# Reading a nanobody interface against a PglD N-terminal domain-containing protein

An aspartate on a helix, met by three consecutive residues of the starting nanobody, marks this site on a PglD N-terminal domain-containing protein from Actinomycetes.

Target sequence: MTAAPLVTVGAAGFGRELLDVVDAVNKASAETVWELTGVLDDAPSDSDLDNIDRRGLPFLGPVEPWVASHSSTHFAVGVGSPSVRRRLARLFEHHGHRPATVCHPTATFGFDAVCAPGTVICAGVQISTNVHLGPHTHVNPNATIGHDSVLGAYVSVNPGAVISGACDLEEACLIGAGAVVLQGLRIGAEAIVGAAACVTGPVDPGSVVKGVPAR

Starting nanobody: EVQLQASGGGFVQPGGSLRLSCAASGSIFSKHPMGWFRQAPGKEREFVSAIRAKDGSKSYYADSVKGRFTISRDNSKNTVYLQMNSLRAEDTATYYCAPLKSSEEYDEEYYWGQGTQVTVSS

The predicted pose of the binder on its target:
């Protein structure tokens, strides 16, 4: 068995955190799972490029020229913005590339938890019983997802956020670092919950809520 | 909006050399890594090389050109260069320069400009 080739998108901070998750998966496995072939980024800073160089990984240039001139690779999108991640994932899939699902070995999963293709689960994440994660949803370090919660595609759960039980997080919403979403709530598509907010009622699609209580 | 003008293309035999240049106007040149790209007939545009914005000693190359091509920049002239040595038939393409800059869909088409033709044939 040979490791599957994997290209990642994003040379900035979250993209490099994704590389750490991939490294942890490989270290925890009896055999190497992913062969990192390089990093794509449309707009890297010089600092981003230096950080990739120090990892010994090639910078492969902007995304679209690469995905159009290559075929049948696995990819992971290391970009925190839900809308940007959605656009990039669709570009890869349109050209026949396959999403990688990458889960840190320290993450925990309850019974019947489901992760759709393209999910990224970072270190220290706890996913409770009967949770469903949609495609390309990212759960950042130390976040907790409560029982029976359903997350749509392209959701971002930022570090340390707490999603209580039976929540419905619709496509491409973003939950800010350290935010708390109380039990049984719906977070509408593309909504943004600010860092450290406490959400006590439903959040309308496309809205931005902040504070304790969030409004 | 900034337009990039690539020049220096031409006809050359296999094993030959060419030097491309690309002058920019505006302030974008000094703030972004600059890249060279190429597009052969019937193929998609592909990445060739890039050079950092403030430290021109660091550069990046596609595997297909590594060791044969060298990118450089002259910030006093807002110009980036591509020295192409040991040219092969597979290097035949229109060559473009562009900043590595995130933009909306339409801005990327706007930045490509006309390019310069390189033809490598015996």

That aspartate is target Asp46. Its helix also carries Leu49, Asp50 and Asp53, beside a nonpolar target patch that includes Pro44, Phe59 and Pro62.

All structures and effects on binding here are computed, not measured. Numbering is sequential along each chain and follows no antibody scheme. Each variant mutates the binder and is compared with the baseline, the best design so far.

## 1. Arg52Lys and Ser102Asn

Q: Do Arg52Lys and Ser102Asn strengthen or weaken the predicted complex?

A: They strengthen it, and both join the baseline. In CDR2, Lys52 keeps arginine's contacts with target Asp46 and Leu49 and its salt bridge to Asp50. The bridge to target Asp53 goes, and binder Lys58 now rests against that residue. In CDR3, position 102 only grazes target Asp42 and Ala43 either way. This variant alone cannot apportion the credit.

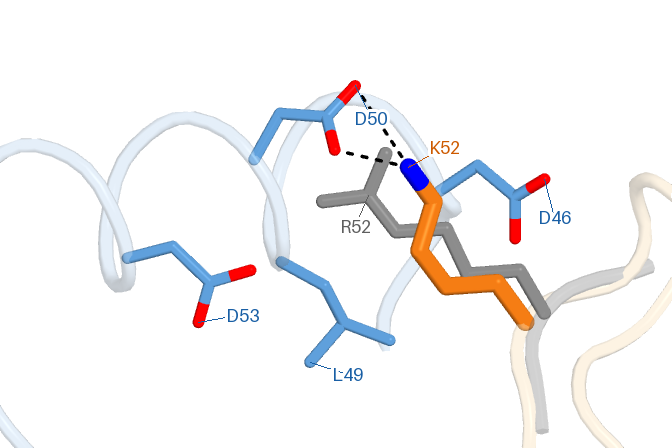
Arg52Lys beside target Asp46, Leu49, Asp50 and Asp53, with the old side chain gray, the new one orange and target residues blue. Throughout, dashed lines are the polar contacts of just the one model drawn; the text follows the consensus of the predictions, so the two can differ.

## 2. Lys101Pro

Q: Is predicted binding preserved with Lys101Pro?

A: No, it is sharply reduced, and the baseline stands. Binder Lys101 makes a backbone-to-backbone hydrogen bond with target Asp42, whereas the variant cannot be placed reliably. Proline lacks an amide hydrogen and restricts the backbone, so it probably disrupts this pairing.

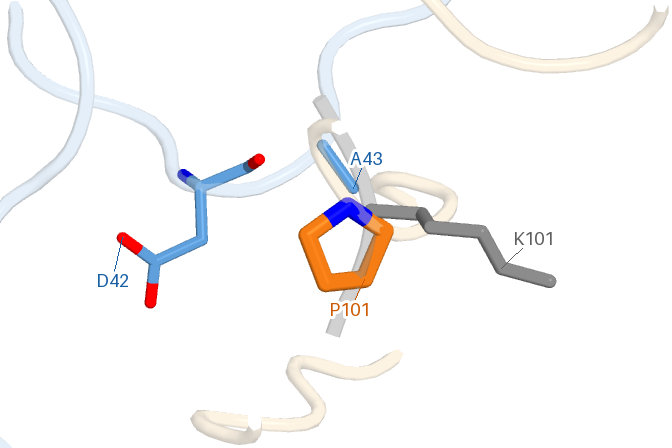
Lys101Pro near target Asp42 and Ala43.

## 3. Lys101Arg and Asn102Asp

Q: What affinity change is expected from Lys101Arg with Asn102Asp?

A: None to speak of, so neither is kept. Binder Arg101 retains the backbone bond to target Asp42, and position 102 still only brushes target Asp42 and Ala43. A main-chain contact plausibly tolerates this exchange of side chains.

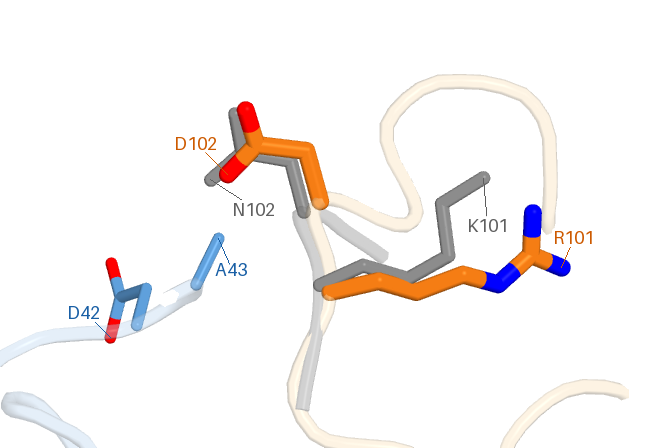
Lys101Arg and Asn102Asp near target Asp42 and Ala43.

## 4. Lys52Tyr

Q: Is the Lys52Tyr variant predicted to be a better, worse or equivalent binder?

A: A far worse binder, so lysine stays. Lys52 lies against target Asp46 and Leu49 and pairs with Asp50, while tyrosine yields no dependable bound arrangement. A bulky, neutral ring probably suits this acidic helix poorly.

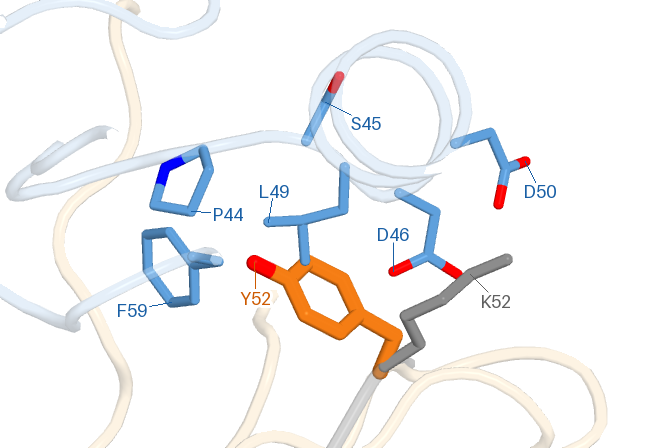
Lys52Tyr laid onto the earlier design's pose, among target residues including Asp46, Leu49, Asp50 and Phe59.

## 5. Lys58Val

Q: Does Lys58Val strengthen or weaken the modelled complex?

A: It weakens it and is dropped. Lys58 in CDR2 touches target Asp53, but valine makes no lasting contact. The short, uncharged side chain probably lacks both the reach and the attraction to this acidic surface.

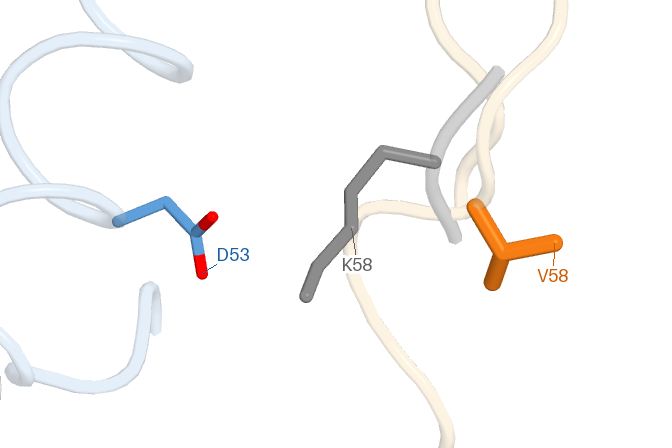
Lys58Val beside target Asp53.

## 6. Ser103Arg and Glu109Asp

Q: Is predicted binding preserved with Ser103Arg and Glu109Asp?

A: Preserved and improved, and both CDR3 mutations carry forward. Binder Ser103 has no stable partner, whereas Arg103 forms a salt bridge with target Glu64. Position 109 makes no steady contact in either form. The new bridge is a plausible explanation, though neither mutation is tested alone.

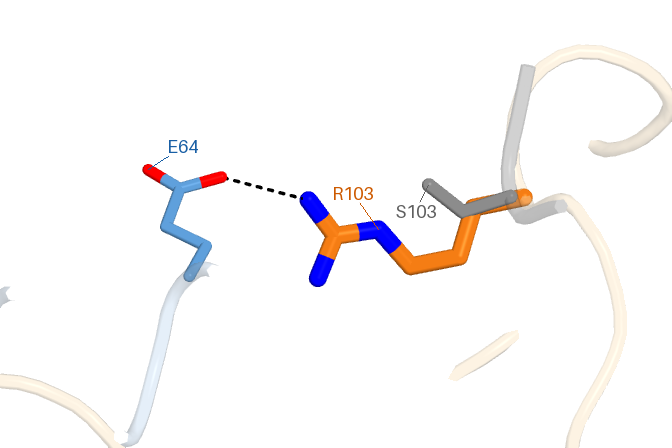
Ser103Arg beside target Glu64.

## 7. Lys52Arg

Q: What is the expected affinity change for Lys52Arg?

A: A decrease, so the baseline keeps lysine. Arginine bridges to both target Asp50 and Asp53, where lysine bridges only to Asp50, so the contacts do not explain the loss. This reversal does suggest that Arg52Lys contributes to the gain in variant 1.

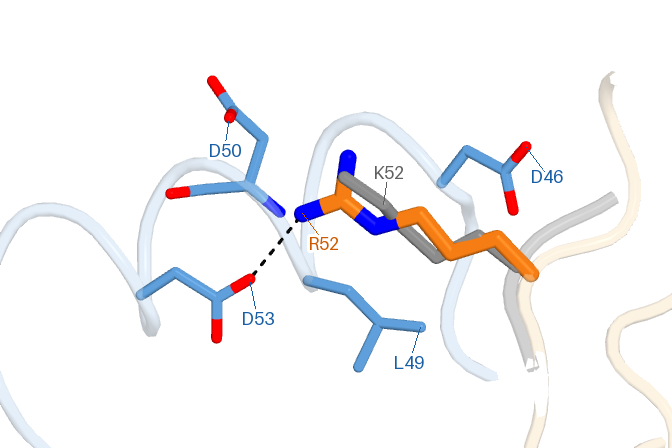
Lys52Arg with target Asp46, Leu49, Asp50 and Asp53.

## 8. Ala53Pro and Lys54Glu

Q: Do Ala53Pro and Lys54Glu make a better, worse or equivalent binder in the prediction?

A: A much worse one, and both are discarded. The original CDR2 residues hydrogen-bond through their backbones to target Asp46, but the variant has no convincing placement. Proline may distort the loop, glutamate may be repelled by the acidic helix, or both.

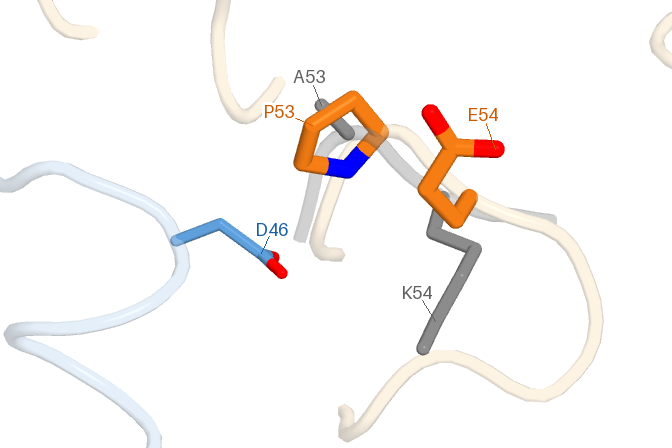
Ala53Pro and Lys54Glu beside target Asp46.

## 9. Pro33Thr and Ala53Leu

Q: Do Pro33Thr and Ala53Leu strengthen or weaken the computed complex?

A: They weaken it, leaving the baseline unchanged. In CDR1, position 33 trades packing against target Leu49 for contact and a hydrogen bond with target Asp46. Position 53 loses its backbone bond to that aspartate, and the binder shifts. Either mutation could be responsible.

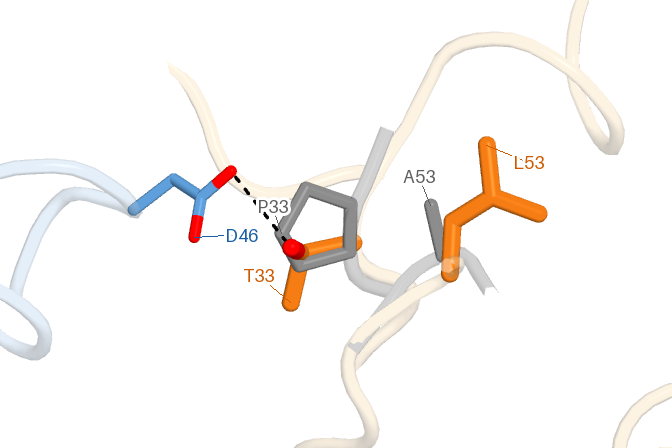
Pro33Thr and Ala53Leu near target Asp46, with the old binder laid onto the new pose.

## 10. Lys58Glu and Arg103Asp

Q: Is modelled binding preserved with Lys58Glu and Arg103Asp?

A: No, it falls steeply, and neither is kept. Where binder Lys58 touches target Asp53, Glu58 brings negative charge near both Asp50 and Asp53. Binder Asp103 loses the bridge to target Glu64, and binder Pro33 leaves target Leu49. Both charge reversals probably suit this acidic site badly, though their shares are unknown.

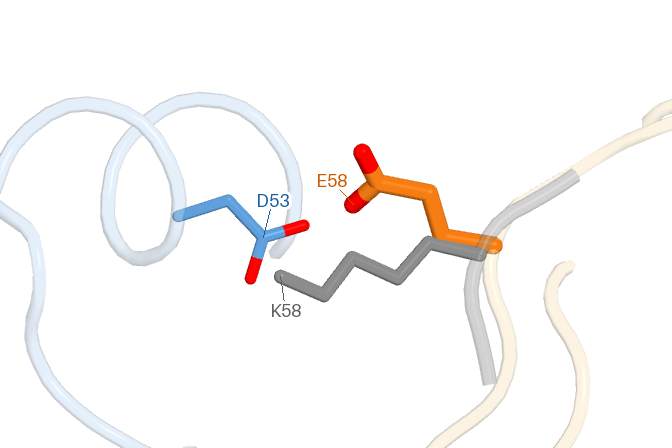
Lys58Glu beside target Asp53.

## 11. Lys52Tyr

Q: What affinity change is expected from Lys52Tyr now that the baseline carries Arg103 and Asp109?

A: A large decrease, and lysine again stays. Its packing on target Asp46 and Leu49 and its bridge to Asp50 give way to an uncertain placement. The CDR3 changes apparently cannot compensate.

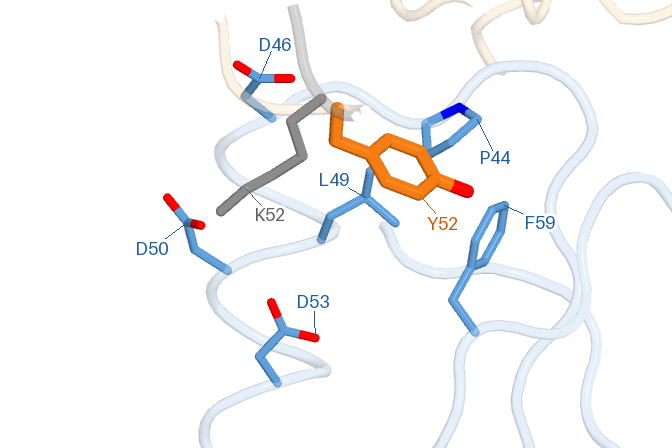
Lys52Tyr laid onto the earlier design's pose, among target residues including Asp46, Leu49, Asp50 and Asp53.

## 12. Lys101Val

Q: How does Lys101Val fare as a predicted binder: better, worse or equivalent?

A: Better, and it becomes the baseline. The backbone bond to target Asp42 persists, while binder Glu104 gains packing and a salt bridge with target Arg87. Valine's branched side chain favors an extended backbone and may help set the shape of CDR3.

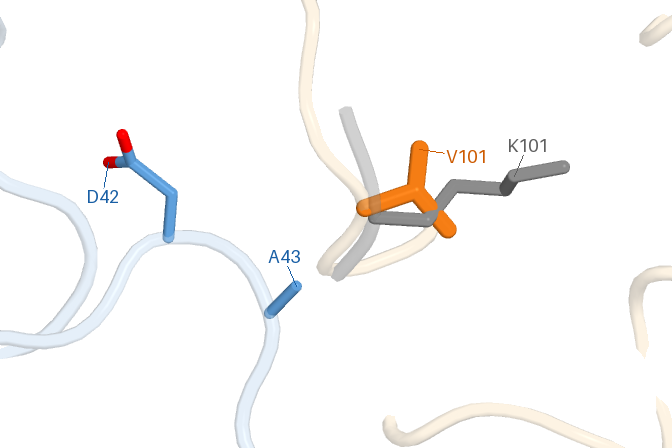
Lys101Val near target Asp42 and Ala43.

## 13. Glu104Ser

Q: Does Glu104Ser strengthen or weaken the predicted complex?

A: It does neither appreciably, and glutamate remains. Serine gives up both the packing and the salt bridge with target Arg87. That pairing therefore seems to add little, and probably does not account for the gain from Lys101Val.

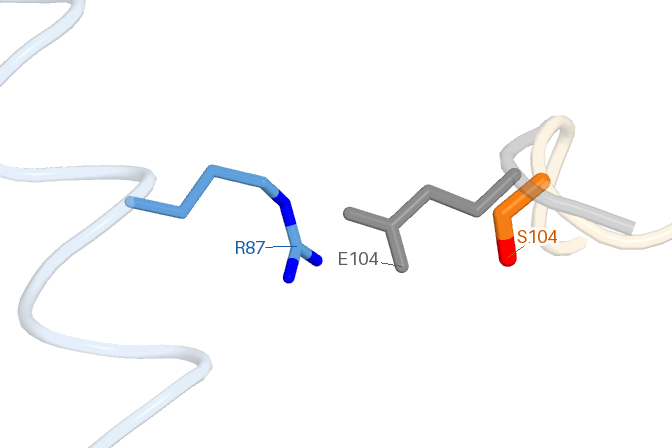
Glu104Ser beside target Arg87.

## 14. Ala53Asn and Leu100Met

Q: Is computed binding preserved with Ala53Asn and Leu100Met?

A: No, it is reduced, and both are dropped. Binder Asn53 keeps the backbone bond to target Asp46, and Met100 in CDR3 covers target Pro44, Phe59 and Pro62 as leucine does. Binder Phe37, however, loses contact with target Pro65, hinting at an altered fit that neither mutation can be singled out for.

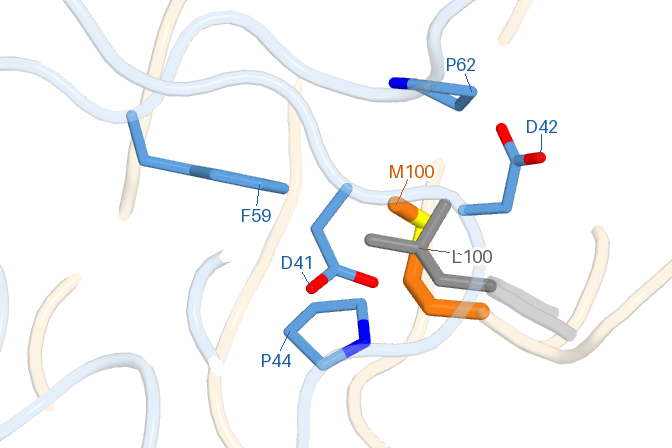
Leu100Met among target residues including Pro44, Phe59 and Pro62.

## 15. Leu100Ala

Q: What is the expected affinity change for Leu100Ala?

A: A large decrease, so leucine stays. It nestles against target Pro44, Phe59 and Pro62, whereas the alanine variant finds no reliable position. A single methyl group is probably too small to cover this nonpolar patch.

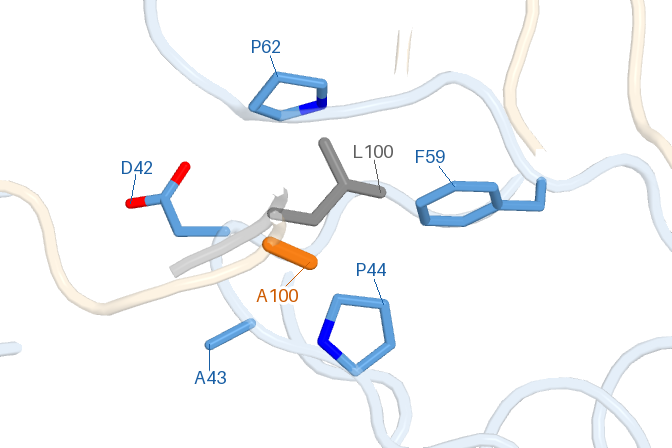
Leu100Ala with target Asp42, Ala43, Pro44, Phe59 and Pro62.

## 16. Lys52Thr and Val101Ala

Q: Are Lys52Thr and Val101Ala predicted to give a better, worse or equivalent binder?

A: A far worse binder, and the baseline holds. With no trustworthy arrangement, neither position 52's bridge to target Asp50 nor position 101's bond to target Asp42 can be confirmed. Losing the positive charge would fit the tyrosine results, but Val101Ala may also contribute.

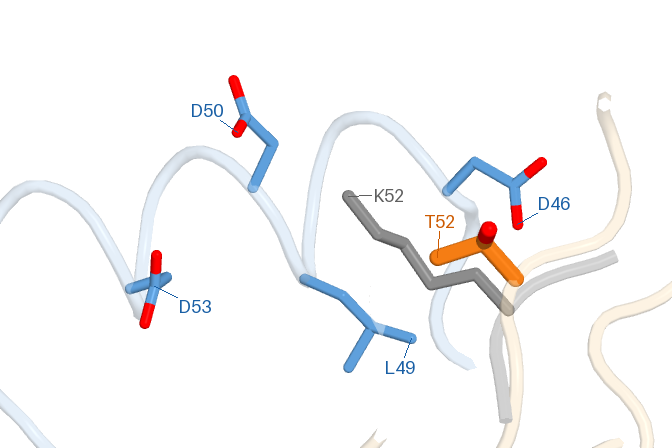
Lys52Thr with target Asp46, Leu49, Asp50 and Asp53.

## What this target wants from a binder

The best design is variant 12, which carries Arg52Lys, Lys101Val, Ser102Asn, Ser103Arg and Glu109Asp. It is predicted to bind far better than the starting nanobody, with moderate confidence in its modelled interface.

Final sequence: EVQLQASGGGFVQPGGSLRLSCAASGSIFSKHPMGWFRQAPGKEREFVSAIKAKDGSKSYYADSVKGRFTISRDNSKNTVYLQMNSLRAEDTATYYCAPLVNREEYDEDYYWGQGTQVTVSS

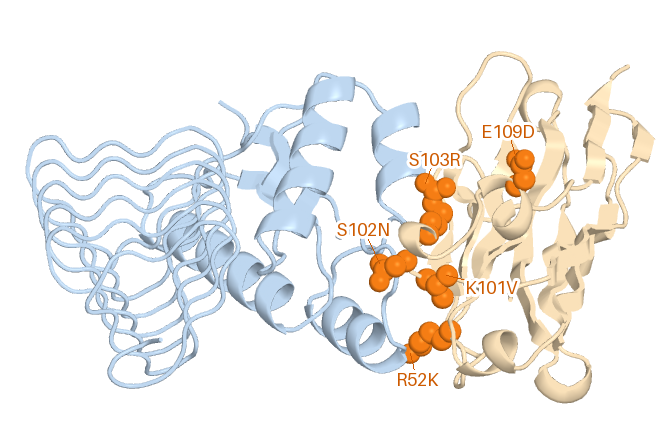
The whole final complex, with the target pale blue, the binder pale orange and side chains that differ from the start as orange spheres.

The predictions favor positive charge facing the target's acidic residues. Lysine suits binder position 52 better than arginine or tyrosine. It is also preferred at 58, although its contact is absent from the final model. Arginine at 103 appears useful opposite target Glu64.

The target's nonpolar patch favors leucine at binder position 100. Around it, binder Pro33 and the unmutated framework residues Phe37, Phe47 and Tyr60 supply further packing. Binder positions 53, 54 and 101 bond through their backbones, and alanine, lysine and valine respectively fare best among the variants tried. Glutamate at 104 looks optional despite its salt bridge.

The predictions disfavor tyrosine at binder position 52, valine at 58, alanine at 100 and proline at 101. Paired mutations also warn, less directly, against proline at 53 and acidic side chains at 54, 58 and 103.